# Shaping a nanobody against the BACK domain of KBTBD2

A lone arginine stands among the leucines and glutamates of a largely helical site on the target, the BACK domain of Kelch repeat and BTB domain-containing protein 2 from Pongo abelii.

Target sequence: CVRLLSFADLFSCEELKQSAKRMVEHKFTAVYHQDAFMQLSHDLLIDILSSDNLNVEKEETVREAAMLWLEYNTESRSQYLSSVLSQIRIDALSEVT

Starting nanobody: QVQLVEYGGGSVQAGGYLRLSCVASGSIFILLIMGWYRQAPGKERELVASIDYIGTTNYADSVKGRFTISRDNAKNTVYLQMNSLKPEDTAVYYCAARRFSTREYAYWGQGTQVTVSS

The two are predicted to dock like this:
Amino acid sequence: CVRLLSFADLFSCEELKQSAKRMVEHKFTAVYHQDAFMQLSHDLLIDILSSDNLNVEKEETVREAAMLWLEYNTESRSQYLSSVLSQIRIDALSEVT
Amino acid sequence: QVQLVEYGGGSVQAGGYLRLSCVASGSIFILLIMGWYRQAPGKERELVASIDYIGTTNYADSVKGRFTISRDNAKNTVYLQMNSLKPEDTAVYYCAARRFSTREYAYWGQGTQVTVSS
């Protein structure tokens, strides 16, 4: 379903995109480790992570997904640190003790 | 790759204090889990303290209450404040880093000597 979401978004197929998004939300814990998840665009990642409909038991799962996505390609994805980390409530510029 | 450089080692009398710092480069610091290890002569390297990307800390029992690890993400720096130092704290202290997705610390500094005299 993750590959279908990216495909639907690429070709601006809104009805298909929303259907695929609901499938990703429902199966989130099963799919966030997949290579297709690691290849989501920044905008789709944010759309998924911000969803109130994610089928997860713990917020830690959402944090793990975000961190894995960022780590998959740190060179190209460093520009997205603030936006992605804000979805999991990590301040990229704050001092941490 | 990640490069780590330690600062702040030296010699102090027992009961004294030192602050170590470690500056990281070559990767995105906020994504790293940072740790301090030490190795005394004839002993194995041991974890002293660690701090993750959200600030969760862990300490070796031997240093709890005396040592504090912290990080400054804006300066790509991790610190170890060492208070109430004892001769048994004498060791080479190493900064270490790992990625979130790995369990092993893969990046290491050159080490800095800490010597505590009685």

All structures and effects described here were computed, not measured. Residues are numbered sequentially along each chain, not by an antibody scheme. Each candidate was made from the best design so far, the template, and compared with it.

## 1. I54->P

The CDR2 substitution I54->P greatly improved predicted binding. The starting nanobody had no reliable placement on the target, whereas this candidate docked with P54 against target I90 and L93. Proline restricts the backbone and offers a nonpolar ring, so it may have steadied the loop beside these greasy residues. This candidate became the template.

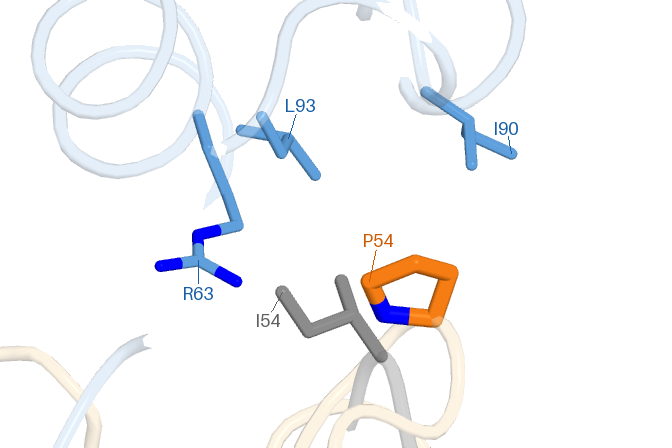
I54->P near target R63, I90 and L93, with the old side chain gray, the new one orange and target residues blue. Here and below, any dashes link polar atoms that lie close in one sampled model; the text counts only contacts that most of the models share.

## 2. I30->L/S101->T

With I30->L/S101->T, predicted binding was reduced. In CDR1, I30 had touched target L81 and L85, but leucine reached only L85, and binder I28 also lost L81. In CDR3, threonine preserved the serine's hydrogen bond to target E71 and added contact with L68. The losses suggested CDR1 as the cause, although the pair could not establish that.

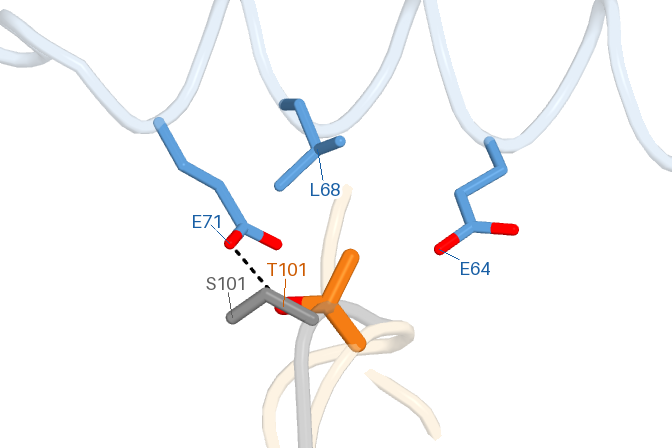
S101->T with target E64, L68 and E71.

## 3. F100->Y

F100->Y, in CDR3, was predicted to be damaging. Phenylalanine had rested on target R63 and M67, with a backbone hydrogen bond to E71. Tyrosine kept M67 and the bond but left R63. Elsewhere, binder P54 gained R63, the S101 backbone bonded to E71, and I30 lost L85. The added hydroxyl apparently shifted the fit unfavorably in this template.

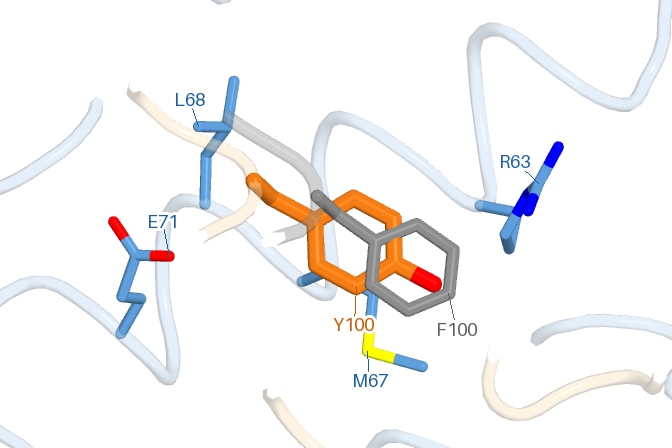
F100->Y with target R63, M67, L68 and E71.

## 4. F100->L

Predicted binding fell sharply with F100->L, and the nanobody could no longer be placed with confidence. Leucine is hydrophobic too, but lacks a broad, flat face. An aromatic ring probably suited the surface formed by target R63 and M67 better.

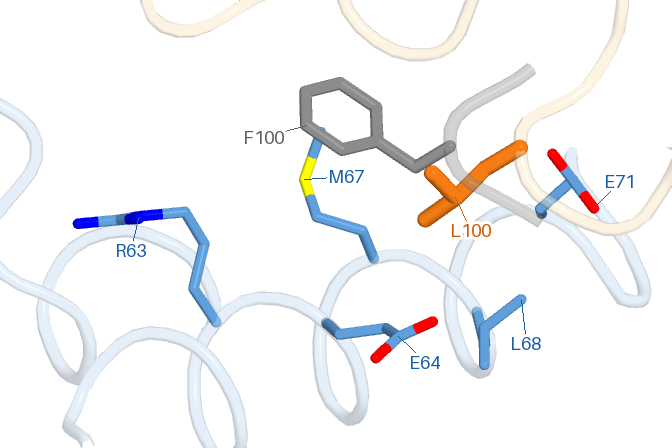
F100->L with target R63, E64, M67, L68 and E71.

## 5. I30->M/L31->V

The CDR1 pair I30->M/L31->V was predicted to be highly damaging. M30 held target L85 but not L81. L31 had spanned target L70, E71 and L81, while the shorter valine met only M67. Binder I28 lost L81 as well, and F100 traded R63 for E64. New hydrogen bonds from binder R99 and S101 to target E71 seemingly could not repay the lost hydrophobic packing.

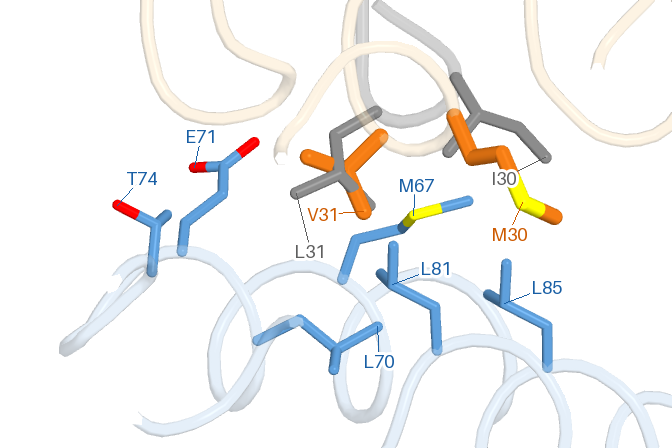
I30->M/L31->V with target M67, L70, E71, L81 and L85.

## 6. L31->G

L31->G strongly reduced predicted binding and left no dependable docking arrangement. Glycine removed the side chain that had lain against target L70, E71 and L81, and gave the backbone more freedom. The result suggested that L31 anchored CDR1.

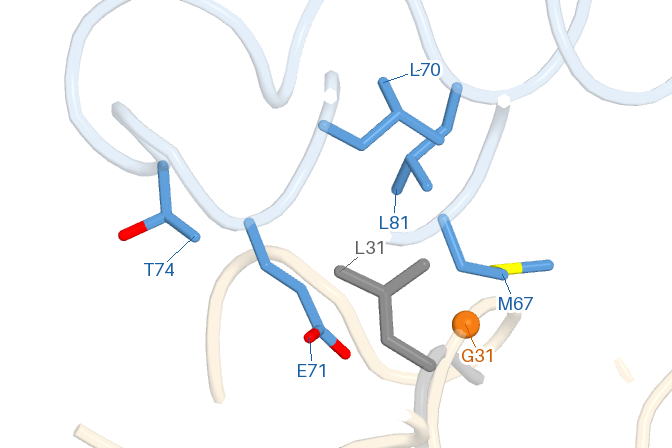
L31->G with target M67, L70, E71, T74 and L81.

## 7. I30->L/Y105->F

For I30->L/Y105->F, predicted binding was reduced. Neither aromatic residue at CDR3 position 105 made lasting contact with the target. Binder positions 28 and 30 again lost target L81, while F100 picked up E64. The contacts thus pointed toward CDR1, without excluding an indirect effect of F105.

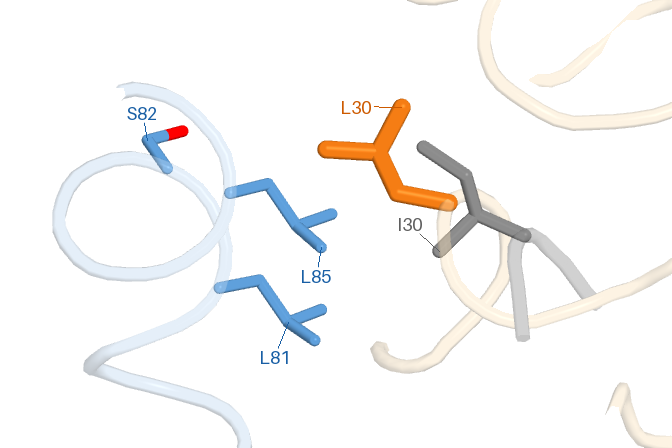
I30->L with target L81, S82 and L85.

## 8. P54->A/F100->D

P54->A/F100->D was predicted to be severely damaging, and no convincing complex emerged. Alanine gave up the rigid ring that had met target I90 and L93. Aspartate replaced the ring on target R63 and M67 with a small negative group, close to the acidic E64 and E71. Either change could have been responsible.

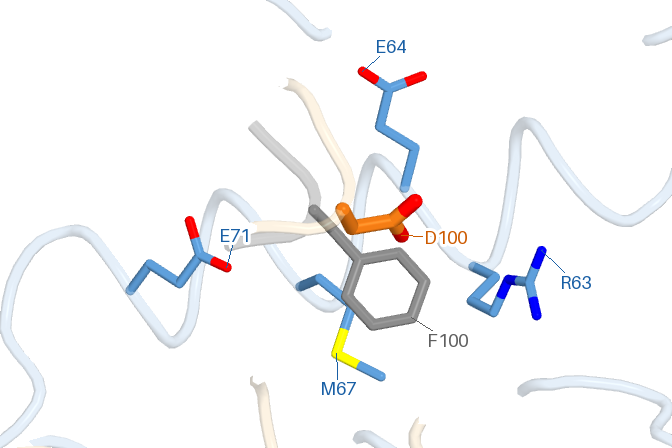
F100->D, laid onto the earlier design's pose, with target R63, E64, M67 and E71.

## 9. I30->L

On its own, I30->L reduced predicted binding. As in candidates 2 and 7, L30 kept target L85 while both it and binder I28 lost L81. Binder F100 gained E64. This substitution could therefore account for both earlier setbacks. Leucine and isoleucine are the same size but branch at different carbons, so shape probably mattered here.

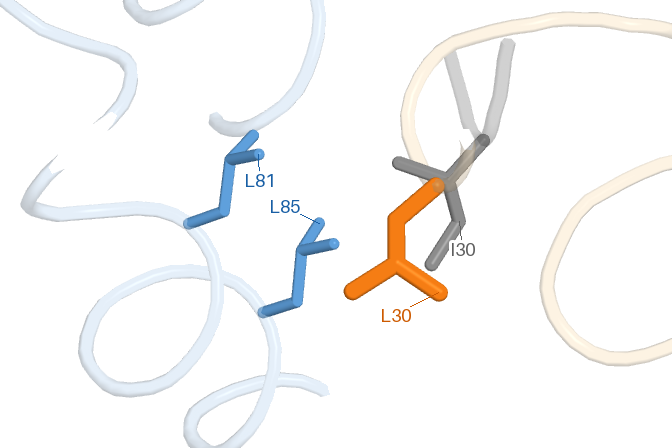
I30->L with target L81 and L85.

## 10. I28->N/F100->E

A large reduction in predicted binding followed I28->N/F100->E, with no credible placement remaining. I28 had lain against target T74, S78 and L81, and polar asparagine would be a poor partner for that leucine. Glutamate at position 100 might in principle have paired with target R63, but it sacrificed the ring and brought charge near E64 and E71. The two effects could not be separated.

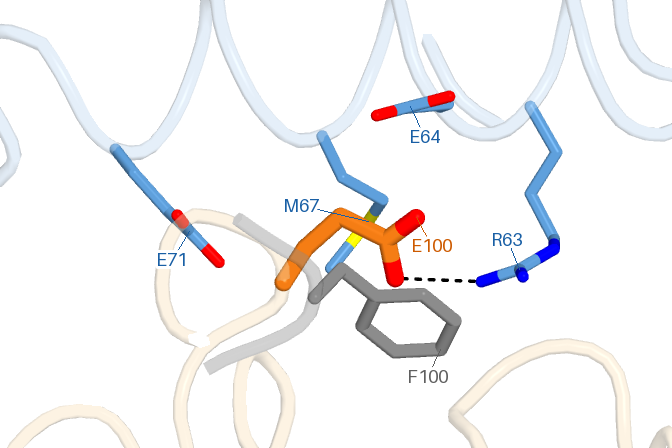
F100->E with target R63, E64, M67 and E71.

## 11. G55->R/F100->Y

G55->R/F100->Y was predicted to be advantageous. In CDR2, G55 had made no sustained contact, and arginine only grazed target E95. Y100 lay against target E64, M67 and L68, giving up the phenylalanine's contact with R63 and backbone bond to E71. CDR2 now engaged R63, with binder D52 and Y53 packing against it and T56 forming a hydrogen bond. Binder I28 and I30 lost L81, and P54 lost L93.

Since tyrosine alone had done worse in candidate 3, R55 made the difference in that background, perhaps by reshaping CDR2 more than through its own faint contact. Both substitutions entered the template.

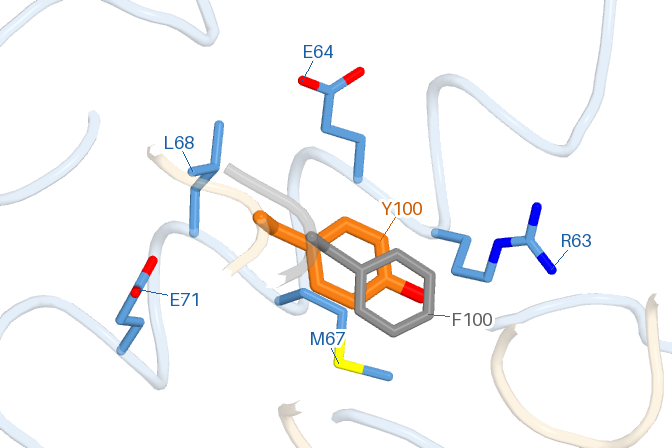
F100->Y with target R63, E64, M67, L68 and E71.

## 12. D52->G/N58->S

Predicted binding improved with the CDR2 pair D52->G/N58->S. D52 had packed against target R63 and formed a salt bridge with it, whereas glycine only brushed R63 and V96. Position 58 exchanged a faint contact with target T97 for one with V96. Binder I33 and S50 now settled against V96, and I28 regained L81, although Y100 left E64.

The smaller residues may have made room for the target loop carrying V96, outweighing the lost salt bridge. Neither was tested alone, and both were carried forward.

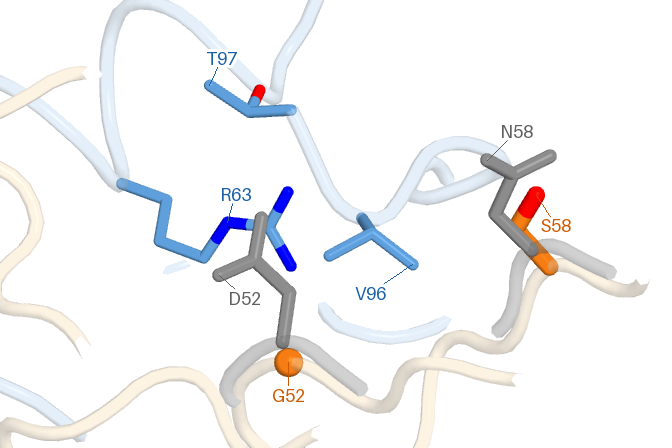
D52->G/N58->S with target R63, V96 and T97.

## 13. I28->V/I30->V

The substitutions I28->V/I30->V were predicted to be damaging. V28 kept target L81 but lost T74, while V30 added L81 to its contact with L85. Farther away, binder S58 packed on V96, but I33 and S50 lost it, and T56 lost its hydrogen bond to the backbone of target E95. Shortening CDR1's side chains may have moved the nanobody enough to loosen its hold on that loop.

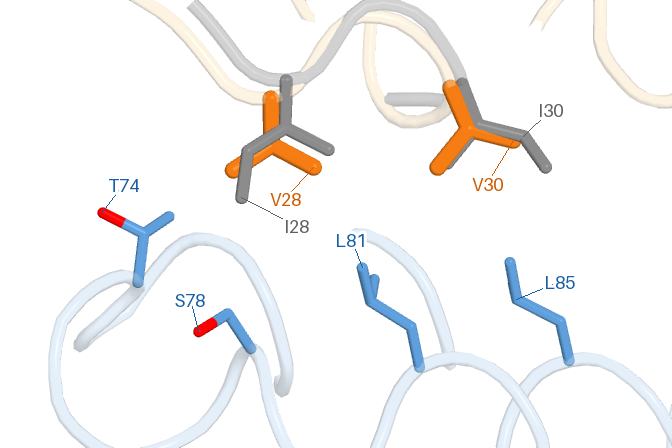
I28->V/I30->V with target T74, S78, L81 and L85.

## 14. Y53->I/S101->N

Y53->I/S101->N greatly reduced predicted binding, leaving the docking uncertain. Y53 in CDR2 had covered target R63, M67, L85 and I88, with a backbone hydrogen bond to R63. Isoleucine was unlikely to span so much surface. Asparagine could also have disturbed the hydrogen bond from binder position 101 to target E71, so the blame remained shared.

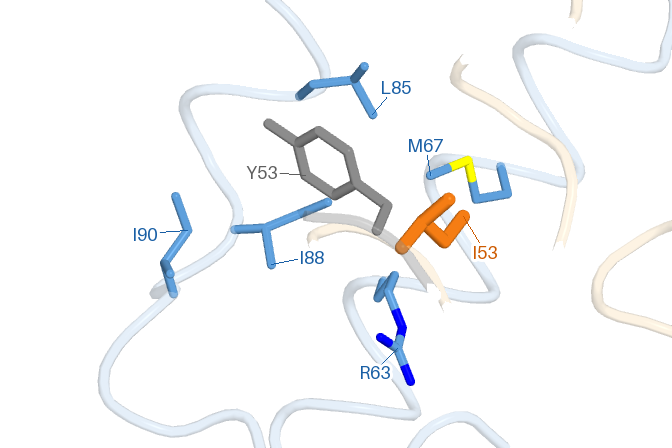
Y53->I, laid onto the earlier design's pose, with target R63, M67, L85, I88 and I90.

## 15. Y100->F

The reversion Y100->F was predicted to be strongly damaging. Both rings touched target R63 and M67, and phenylalanine even added a backbone hydrogen bond to E71, as did binder S101. Binder P54 regained L93, but I33 and S50 lost V96, and Y53 no longer packed on R63.

The local contacts did not explain the loss. Together with candidate 3, the result suggested that the preferred ring depended on the accompanying CDR2 sequence.

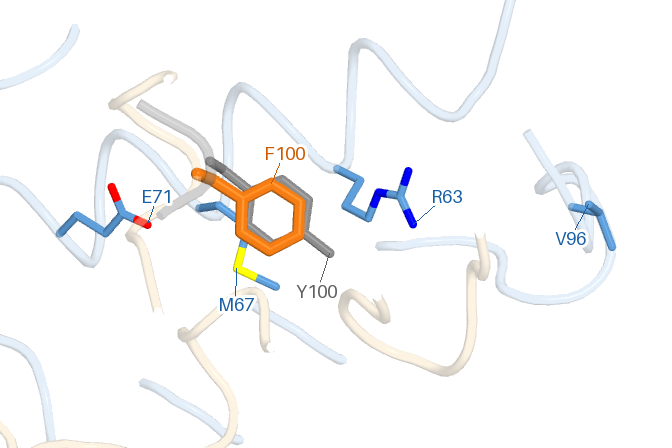
Y100->F with target R63, M67, E71 and V96.

## 16. L31->V

L31->V alone reduced predicted binding by a wide margin. As in candidate 5, valine met target M67 instead of L70 and L81. Binder I30 gained L81, but I33 and S50 lost V96, and T56 lost its bond to the E95 backbone. With valine and glycine both faring poorly, leucine's reach appeared important to seating the whole nanobody.

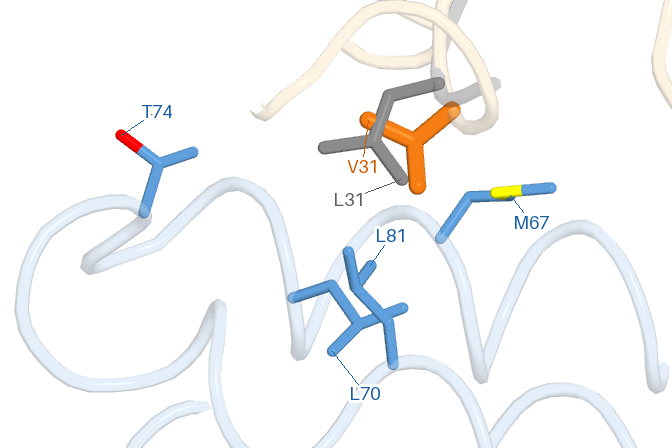
L31->V with target M67, L70, T74 and L81.

## What the target wants

Candidate 12 was the best design, carrying D52->G/I54->P/G55->R/N58->S/F100->Y. Its interface was modelled with confidence, and predicted binding was greatly improved over the start.

Final nanobody: QVQLVEYGGGSVQAGGYLRLSCVASGSIFILLIMGWYRQAPGKERELVASIGYPRTTSYADSVKGRFTISRDNAKNTVYLQMNSLKPEDTAVYYCAARRYSTREYAYWGQGTQVTVSS

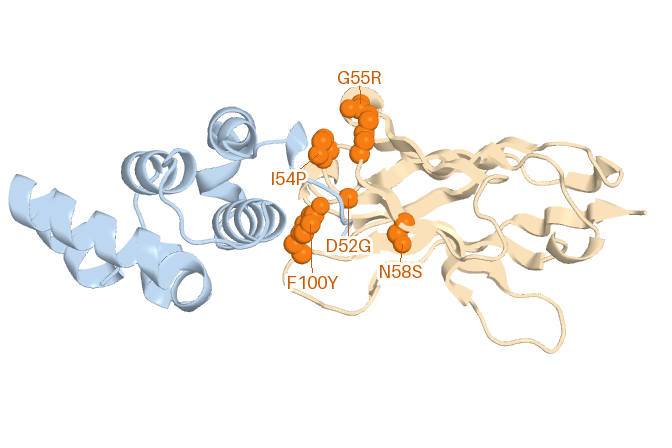
The final complex, with the target pale blue, the binder pale orange and side chains that differ from the start as orange spheres.

In CDR1, the predictions favored aliphatic side chains of particular length and shape: I28 against target T74 and L81, I30 against L85, and above all L31 against L70 and L81.

In CDR2, they favored P54 against target I90, in a loop where Y53 covered R63, M67, L85 and I88, and T56 hydrogen-bonded to R63 and the E95 backbone. R55 helped alongside Y100. The small pair G52 and S58 accompanied the packing of binder I33 and S50 on target V96, and a salt bridge to R63 was dispensable.

In CDR3, they favored an aromatic ring at position 100 over target R63 and M67, specifically tyrosine with the final CDR2. Binder S101 offered a small hydroxyl-bearing side chain to target E71, while R99 lay against E71 and R98 bonded to the T97 backbone, although neither arginine was varied.

The predictions argued against shortening position 31, placing leucine at 30, or giving up the ring at 100. Acidic residues at 100 and replacements of I28 or Y53 also fared poorly, though only in pairs.